Biochemist: The target is a DUF2190 domain-containing protein from Phyllobacteriaceae.

Target sequence: MLSNERNTKSRTANRRVVPVKAATVIFAGALVVNDAGKAAPGKTAAGLVGLGRAAETVDNTSGGKSIEIDAGTFLFGNSSADPVTAASIGKDVYIVDDETVAATSDTNARSVAGICFDVDDSGVWVTFA

Starting minibinder: FKKEIRRFKRRNKKLYERILELAKEGKFDSEEYRRLRRKYSREIRKLWRKYKKKYGIKSDADYGEFKQGVLLAA

Here is the predicted structure of the unmutated complex.
Amino acid sequence: MLSNERNTKSRTANRRVVPVKAATVIFAGALVVNDAGKAAPGKTAAGLVGLGRAAETVDNTSGGKSIEIDAGTFLFGNSSADPVTAASIGKDVYIVDDETVAATSDTNARSVAGICFDVDDSGVWVTFA
Amino acid sequence: FKKEIRRFKRRNKKLYERILELAKEGKFDSEEYRRLRRKYSREIRKLWRKYKKKYGIKSDADYGEFKQGVLLAA
């Protein structure tokens, strides 16, 4: 509990740099996840955390590379099997793959991508913090 | 199955090169880029279905590793 003012550090950049998982290719624009401290393309799995959108293509075949990831609001594909709808606006959406999100966790088989900001005929606008 | 992956990469070489070109130009928020990425993903999914059929695989659990293997193949 604070009893005085705190000089809390801040920053305004929406971009972070994360080491890429070994033997992994990430395309620019992809949904990127944190997989146990490494950046990886989004996939259907538990235990992942949505980080944002890849700002570059990285081929980490040889290892040792990092990737720039943007937070913000970006457009991804809508799952045909478990579609995000207007009822989902403001709620969590879930990672299907590196370009697609879905409305539900499919009984905890999927990890959270981010928050549904909007949905339209073009896809799902997902906000990453 | 390696021969099928190599044929796939030859068939889709121009598509892959166009995707990389648009990314280098910073156009990865464009409708064209997203459309081409979806097209390439659909082609990999078709190849995955052939792979599953050939080896009697019932689950999609290994699709992510399969996709990365295709992208990394020489």

Structural biologist: Every structure and outcome here is a computed prediction, not a laboratory measurement.

Biochemist: The first candidate has S to K at position 41, in the binder's second helix, where serine hydrogen-bonds to target E99. What does that do to predicted affinity?

Structural biologist: Lowers it, leaving no reliable binding pose. Lysine suits an acidic patch in charge, but may be too long to replace serine's close hydrogen bond. Serine stays.

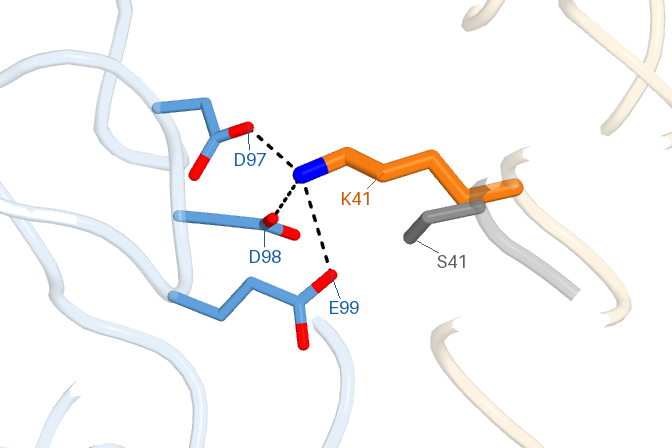
S to K at position 41 near target D97, D98 and E99, with the old side chain gray, the new one orange and target residues blue. The close-ups each come from a single predicted structure, whose polar contacts are dashed; a bond that most other predictions lack is treated as absent in the text.

Biochemist: Take K to R at position 14, in the first helix, and G to Y at position 64, in the third. Neither original residue makes steady contact. Is complex formation favoured or disfavoured?

Structural biologist: Strongly favoured in the model, so both edits carry forward. Binder Y64 rests against target K43 and D97 and hydrogen-bonds to the V96 backbone, while binder R34 and R38 gain hydrogen bonds. R14 still makes no steady contact. The ring plausibly fills unused surface, though the edits aren't separated.

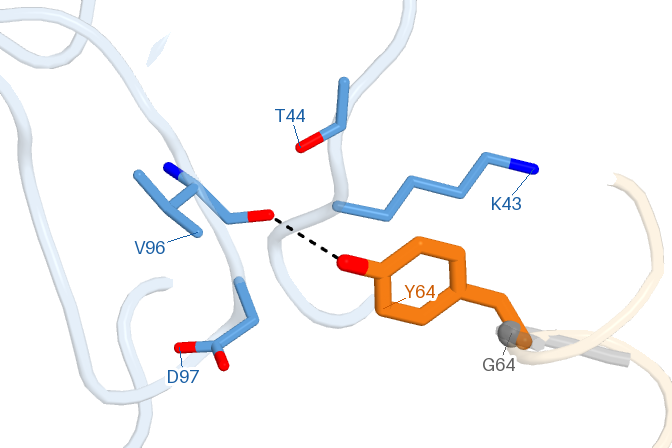
G to Y at position 64, with target K43, T44, V96 and D97.

Biochemist: Does Y to R at position 64, replacing that ring beside target K43, V96 and D97, damage the interface?

Structural biologist: Yes, predicted binding suffers badly, and no dependable pose emerges. A flexible cation probably packs less well and may repel target K43. Tyrosine stays.

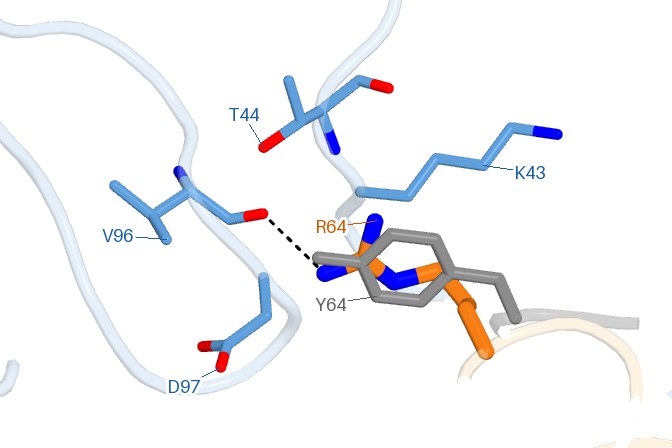
Y to R at position 64, with target K43, T44, V96 and D97.

Biochemist: Consider R to K at position 37 with Q to I at position 68. The second-helix arginine touches target F27, hydrogen-bonds to the A28 backbone and salt-bridges D98 and E99. The third-helix glutamine meets target T24 and hydrogen-bonds to the V25 backbone. How does engagement change?

Structural biologist: It weakens sharply in the prediction, which cannot place the binder confidently. Lysine lacks arginine's broad hydrogen-bonding group and isoleucine's side chain has none, so either could be responsible. Both are dropped.

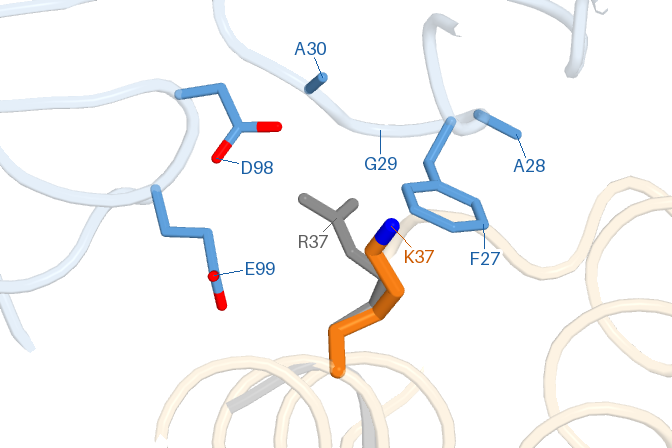
R to K at position 37, overlaid on the earlier design's pose, with target F27, A28, D98 and E99.

Biochemist: Is F to M at position 1, the binder's tip, with no steady target contact, an affinity-maturing edit?

Structural biologist: Yes, it matures predicted affinity and joins the best design so far. Methionine makes no steady contact either, and binder R34 loses a hydrogen bond to target S122, so the contacts don't explain the gain.

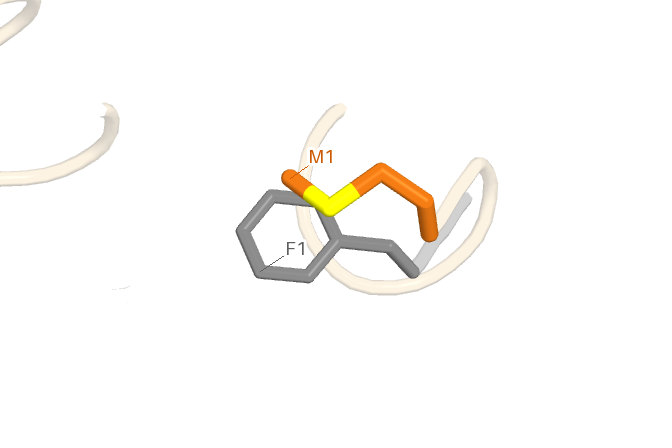
F to M at position 1, with no target residue close enough to draw.

Biochemist: What is the expected effect of N to F at position 12 with L to I at position 15? Both are first-helix residues without steady target contact.

Structural biologist: They are expected to diminish binding, so neither is kept. The replacements don't engage the target, yet binder R38 loses its backbone hydrogen bond to target E99, and binder K67 its salt bridge to D98. Altered helix packing may be felt at a distance.

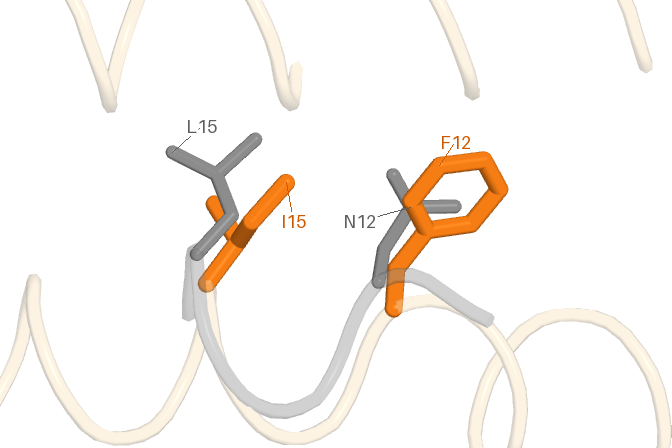
N to F at position 12 and L to I at position 15, with no target residue close enough to draw.

Biochemist: Tell me what R to Q at position 37 alone does to affinity. That arginine spans target F27, A28, D98 and E99.

Structural biologist: Lowers it greatly in the model, with no credible pose. Glutamine can hydrogen-bond, but probably lacks the reach and charge this acidic loop needs. Arginine stays.

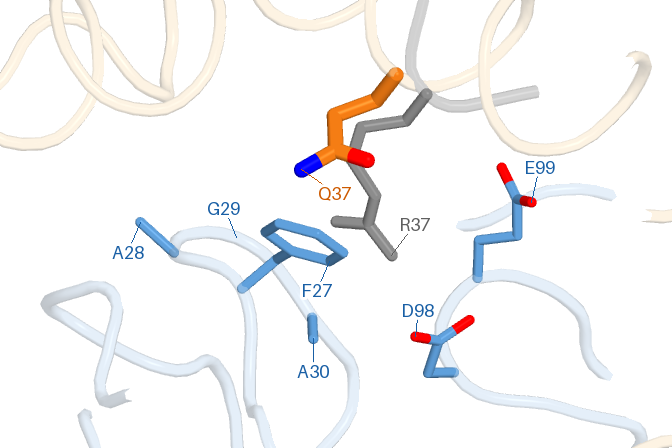
R to Q at position 37, with target F27, A28, D98 and E99.

Biochemist: In the second helix, arginine lies against target L75. Does R to M at position 34 favour or disfavour the complex?

Structural biologist: Strongly disfavours it, by prediction. Although methionine is hydrophobic, it holds no contact with that leucine. Binder R37 also loses contacts with target A28 and E99, and binder R38 its bond to E99. R34 may steady this stretch, and it is retained.

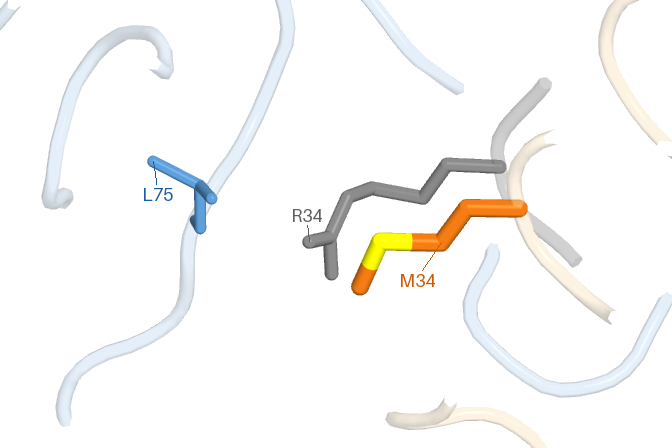
R to M at position 34, with target L75.

Biochemist: In the third helix, do D to G at position 62 and K to Y at position 67 damage the interface? The aspartate has no steady contact, and the lysine salt-bridges target D98.

Structural biologist: No, predicted binding benefits, and both enter the best design so far. Binder G62 makes no steady contact and Y67 only grazes target F27, but binder Y64 gains a hydrogen bond to target T44. Binder R37 loses its bond to target A28, and binder L72 its contact with V25. The helix may settle differently, though neither edit can be credited alone.

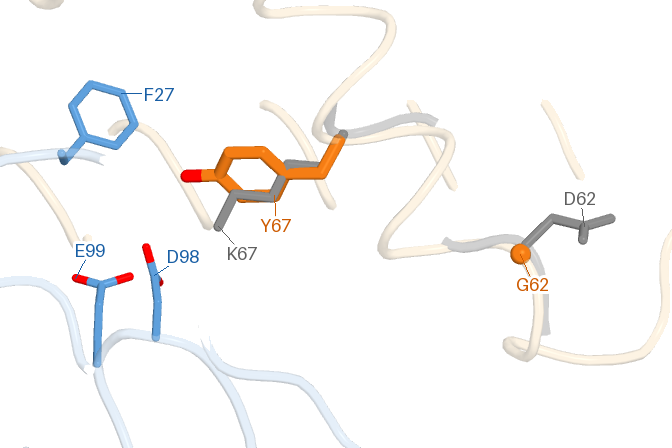
K to Y at position 67 and D to G at position 62, with target F27, D98 and E99.

Biochemist: How do A to P at position 23 and Y to F at position 33 change engagement? The first-helix alanine brushes target A28 and T57. The second-helix tyrosine sits against A28 and hydrogen-bonds to its backbone.

Structural biologist: Modelled engagement weakens severely, and no trustworthy pose remains. Proline may distort the helix, and phenylalanine lacks the bonding hydroxyl. Either could matter, and both are discarded.

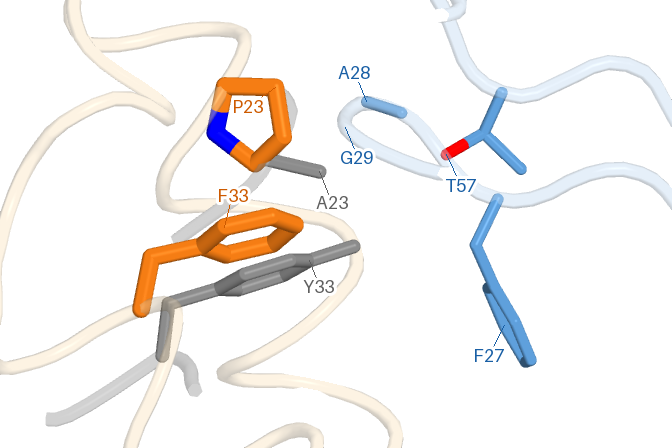
Y to F at position 33 and A to P at position 23, with target F27, A28, G29 and T57.

Biochemist: Would R to G at position 34 with R to M at position 37 mature affinity? The former arginine touches target L75 and hydrogen-bonds to its backbone. The latter meets target F27 and salt-bridges D98 and E99.

Structural biologist: No, predicted affinity erodes heavily, so both arginines stay. Glycine loses target L75, while methionine keeps F27 without the salt bridges. Binder F28 loses target G29, and binder Y64 trades target T44 for P41. Hydrophobic contact alone seems insufficient, though the edits share the blame.

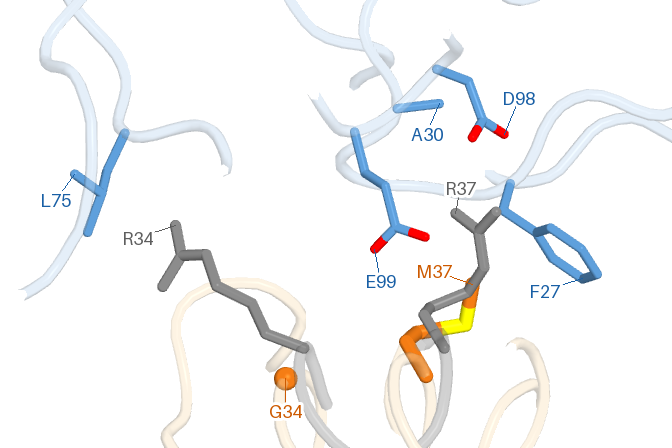
R to M at position 37 and R to G at position 34, with target F27, L75, D98 and E99.

Biochemist: What should I expect from R to H at position 45? This second-helix arginine originally salt-bridged target D97 but now has no steady contact.

Structural biologist: Essentially no effect on predicted binding, and the edit isn't adopted. Histidine makes no steady contact either. Binder Y64 shifts toward target P41 and loses its hydrogen bonds to T44 and V96, suggesting those bonds are dispensable.

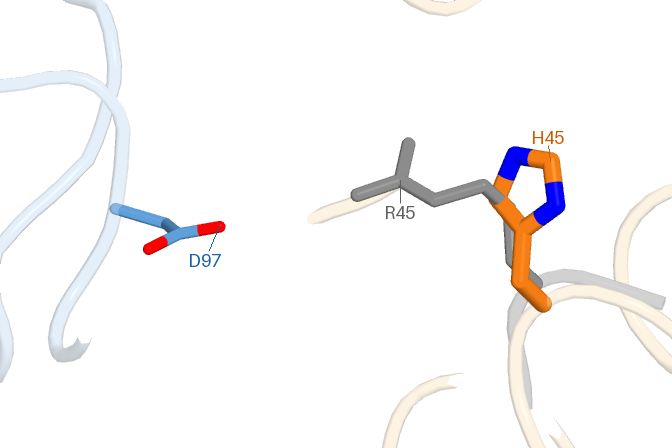
R to H at position 45, with target D97.

Biochemist: What do L to Y at position 20 and Y to N at position 64 do to affinity? The first-helix leucine contacts target F27. The tyrosine covers target K43, T44 and D97, hydrogen-bonding to T44 and V96.

Structural biologist: Lower it steeply, as modelled. Binder Y20 meets target T57 instead of F27, and binder N64 keeps only target K43. Lost packing at either site could explain it, and neither edit is kept.

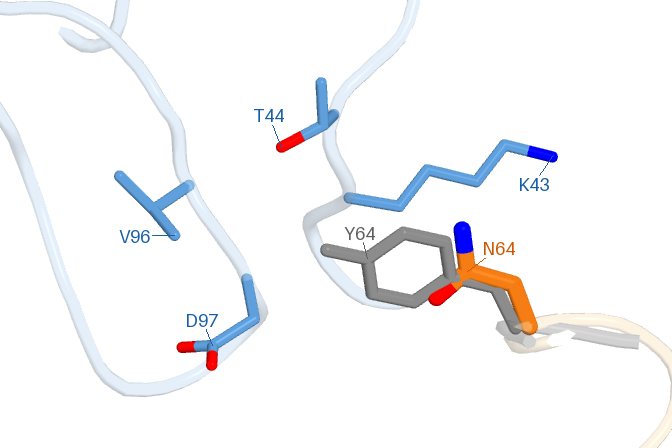
Y to N at position 64, with target K43, T44, V96 and D97.

Biochemist: Is the complex favoured by R to M at position 37 with L to I at position 71? The arginine engages target F27, D98 and E99, and the third-helix leucine nestles against target V25 and F27.

Structural biologist: It is heavily disfavoured in the prediction, with no convincing pose, so both are dropped. Losing arginine's salt bridges is a likely cause, which leaves isoleucine's own effect unknown.

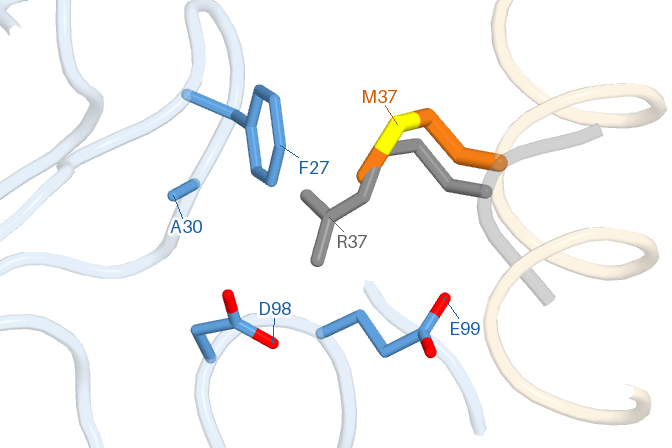
R to M at position 37, with target F27, A30, D98 and E99.

Biochemist: Do D to M at position 29 and Y to I at position 64 damage the interface? The aspartate, in a binder loop, salt-bridges target R53. The tyrosine engages target K43, T44, V96 and D97.

Structural biologist: Yes, computed binding suffers greatly, and neither is kept. Methionine touches target R53 but cannot pair with its charge. Isoleucine retains target K43 and D97 but loses T44 and V96. Binder Y67 packs more fully against target F27, apparently too little compensation.

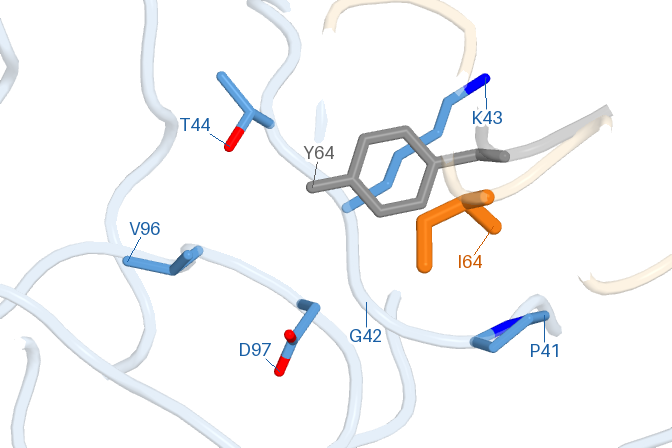
Y to I at position 64, with target K43, T44, V96 and D97.

Biochemist: How does Q to L at position 68 alone change engagement? The glutamine lies on target T24 and hydrogen-bonds to the V25 backbone.

Structural biologist: It greatly weakens predicted engagement. Leucine only skims target A23, T24 and V25, and binder Y64 slips from target T44 and V96 toward P41. That strand's backbone probably needs a polar partner, so glutamine stays.

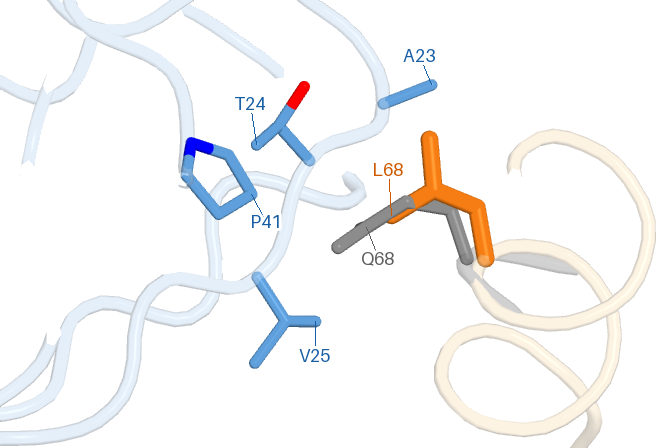
Q to L at position 68, with target A23, T24, V25 and P41.

Biochemist: Would D to Y at position 29 with Y to T at position 64 mature affinity? Again, the aspartate pairs with target R53, and the tyrosine engages target K43, T44, V96 and D97.

Structural biologist: No, modelled affinity erodes drastically and the pose becomes uncertain. The salt bridge is no longer possible, and threonine's hydroxyl probably can't stand in for a broad ring. Neither edit is kept.

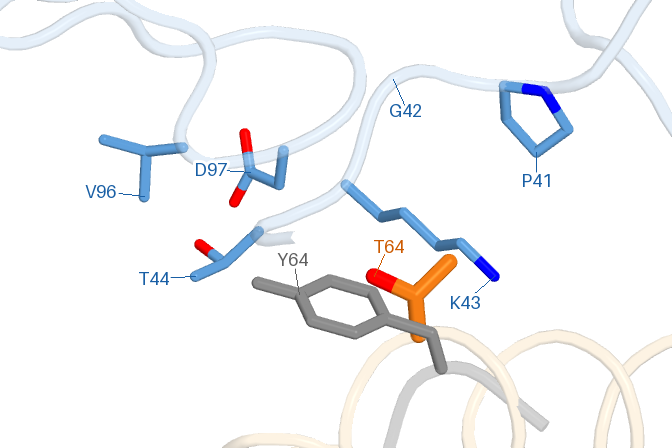
Y to T at position 64, with target K43, T44, V96 and D97.

Biochemist: Which design is best overall?

Structural biologist: The one with F to M at position 1, K to R at 14, D to G at 62, G to Y at 64 and K to Y at 67. It has a confidently modelled interface and is predicted to bind far better than the start.

Its sequence is: MKKEIRRFKRRNKRLYERILELAKEGKFDSEEYRRLRRKYSREIRKLWRKYKKKYGIKSDAGYYEFYQGVLLAA

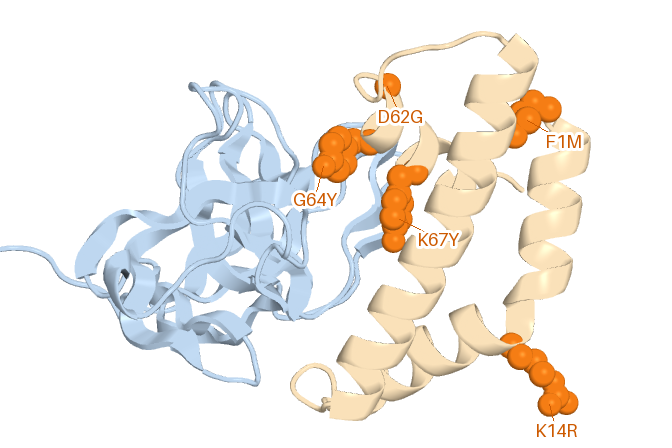
The whole final complex, with the target pale blue, the binder pale orange and side chains that differ from the start as orange spheres.

Biochemist: What does this target want from a binder?

Structural biologist: The predictions favour hydrophobic cover for target F27, supplied by binder Y16, I19, L20 and L71, with binder F28 and L72 packing nearby. They favour arginine at 37 for target D98 and E99, a small hydrogen-bonding serine at 41, arginine at 34 against target L75, and tyrosine at 64 over target K43 and D97. Glutamine at 68 suits the target's V25 backbone. Tyrosine at 33 for target A28 and aspartate at 29 for target R53 also look useful, though they were changed only alongside other edits.

The predictions argue against swapping these polar anchors for hydrophobic side chains, shrinking the ring at 64, or adding positive charge just because an acidic patch is near.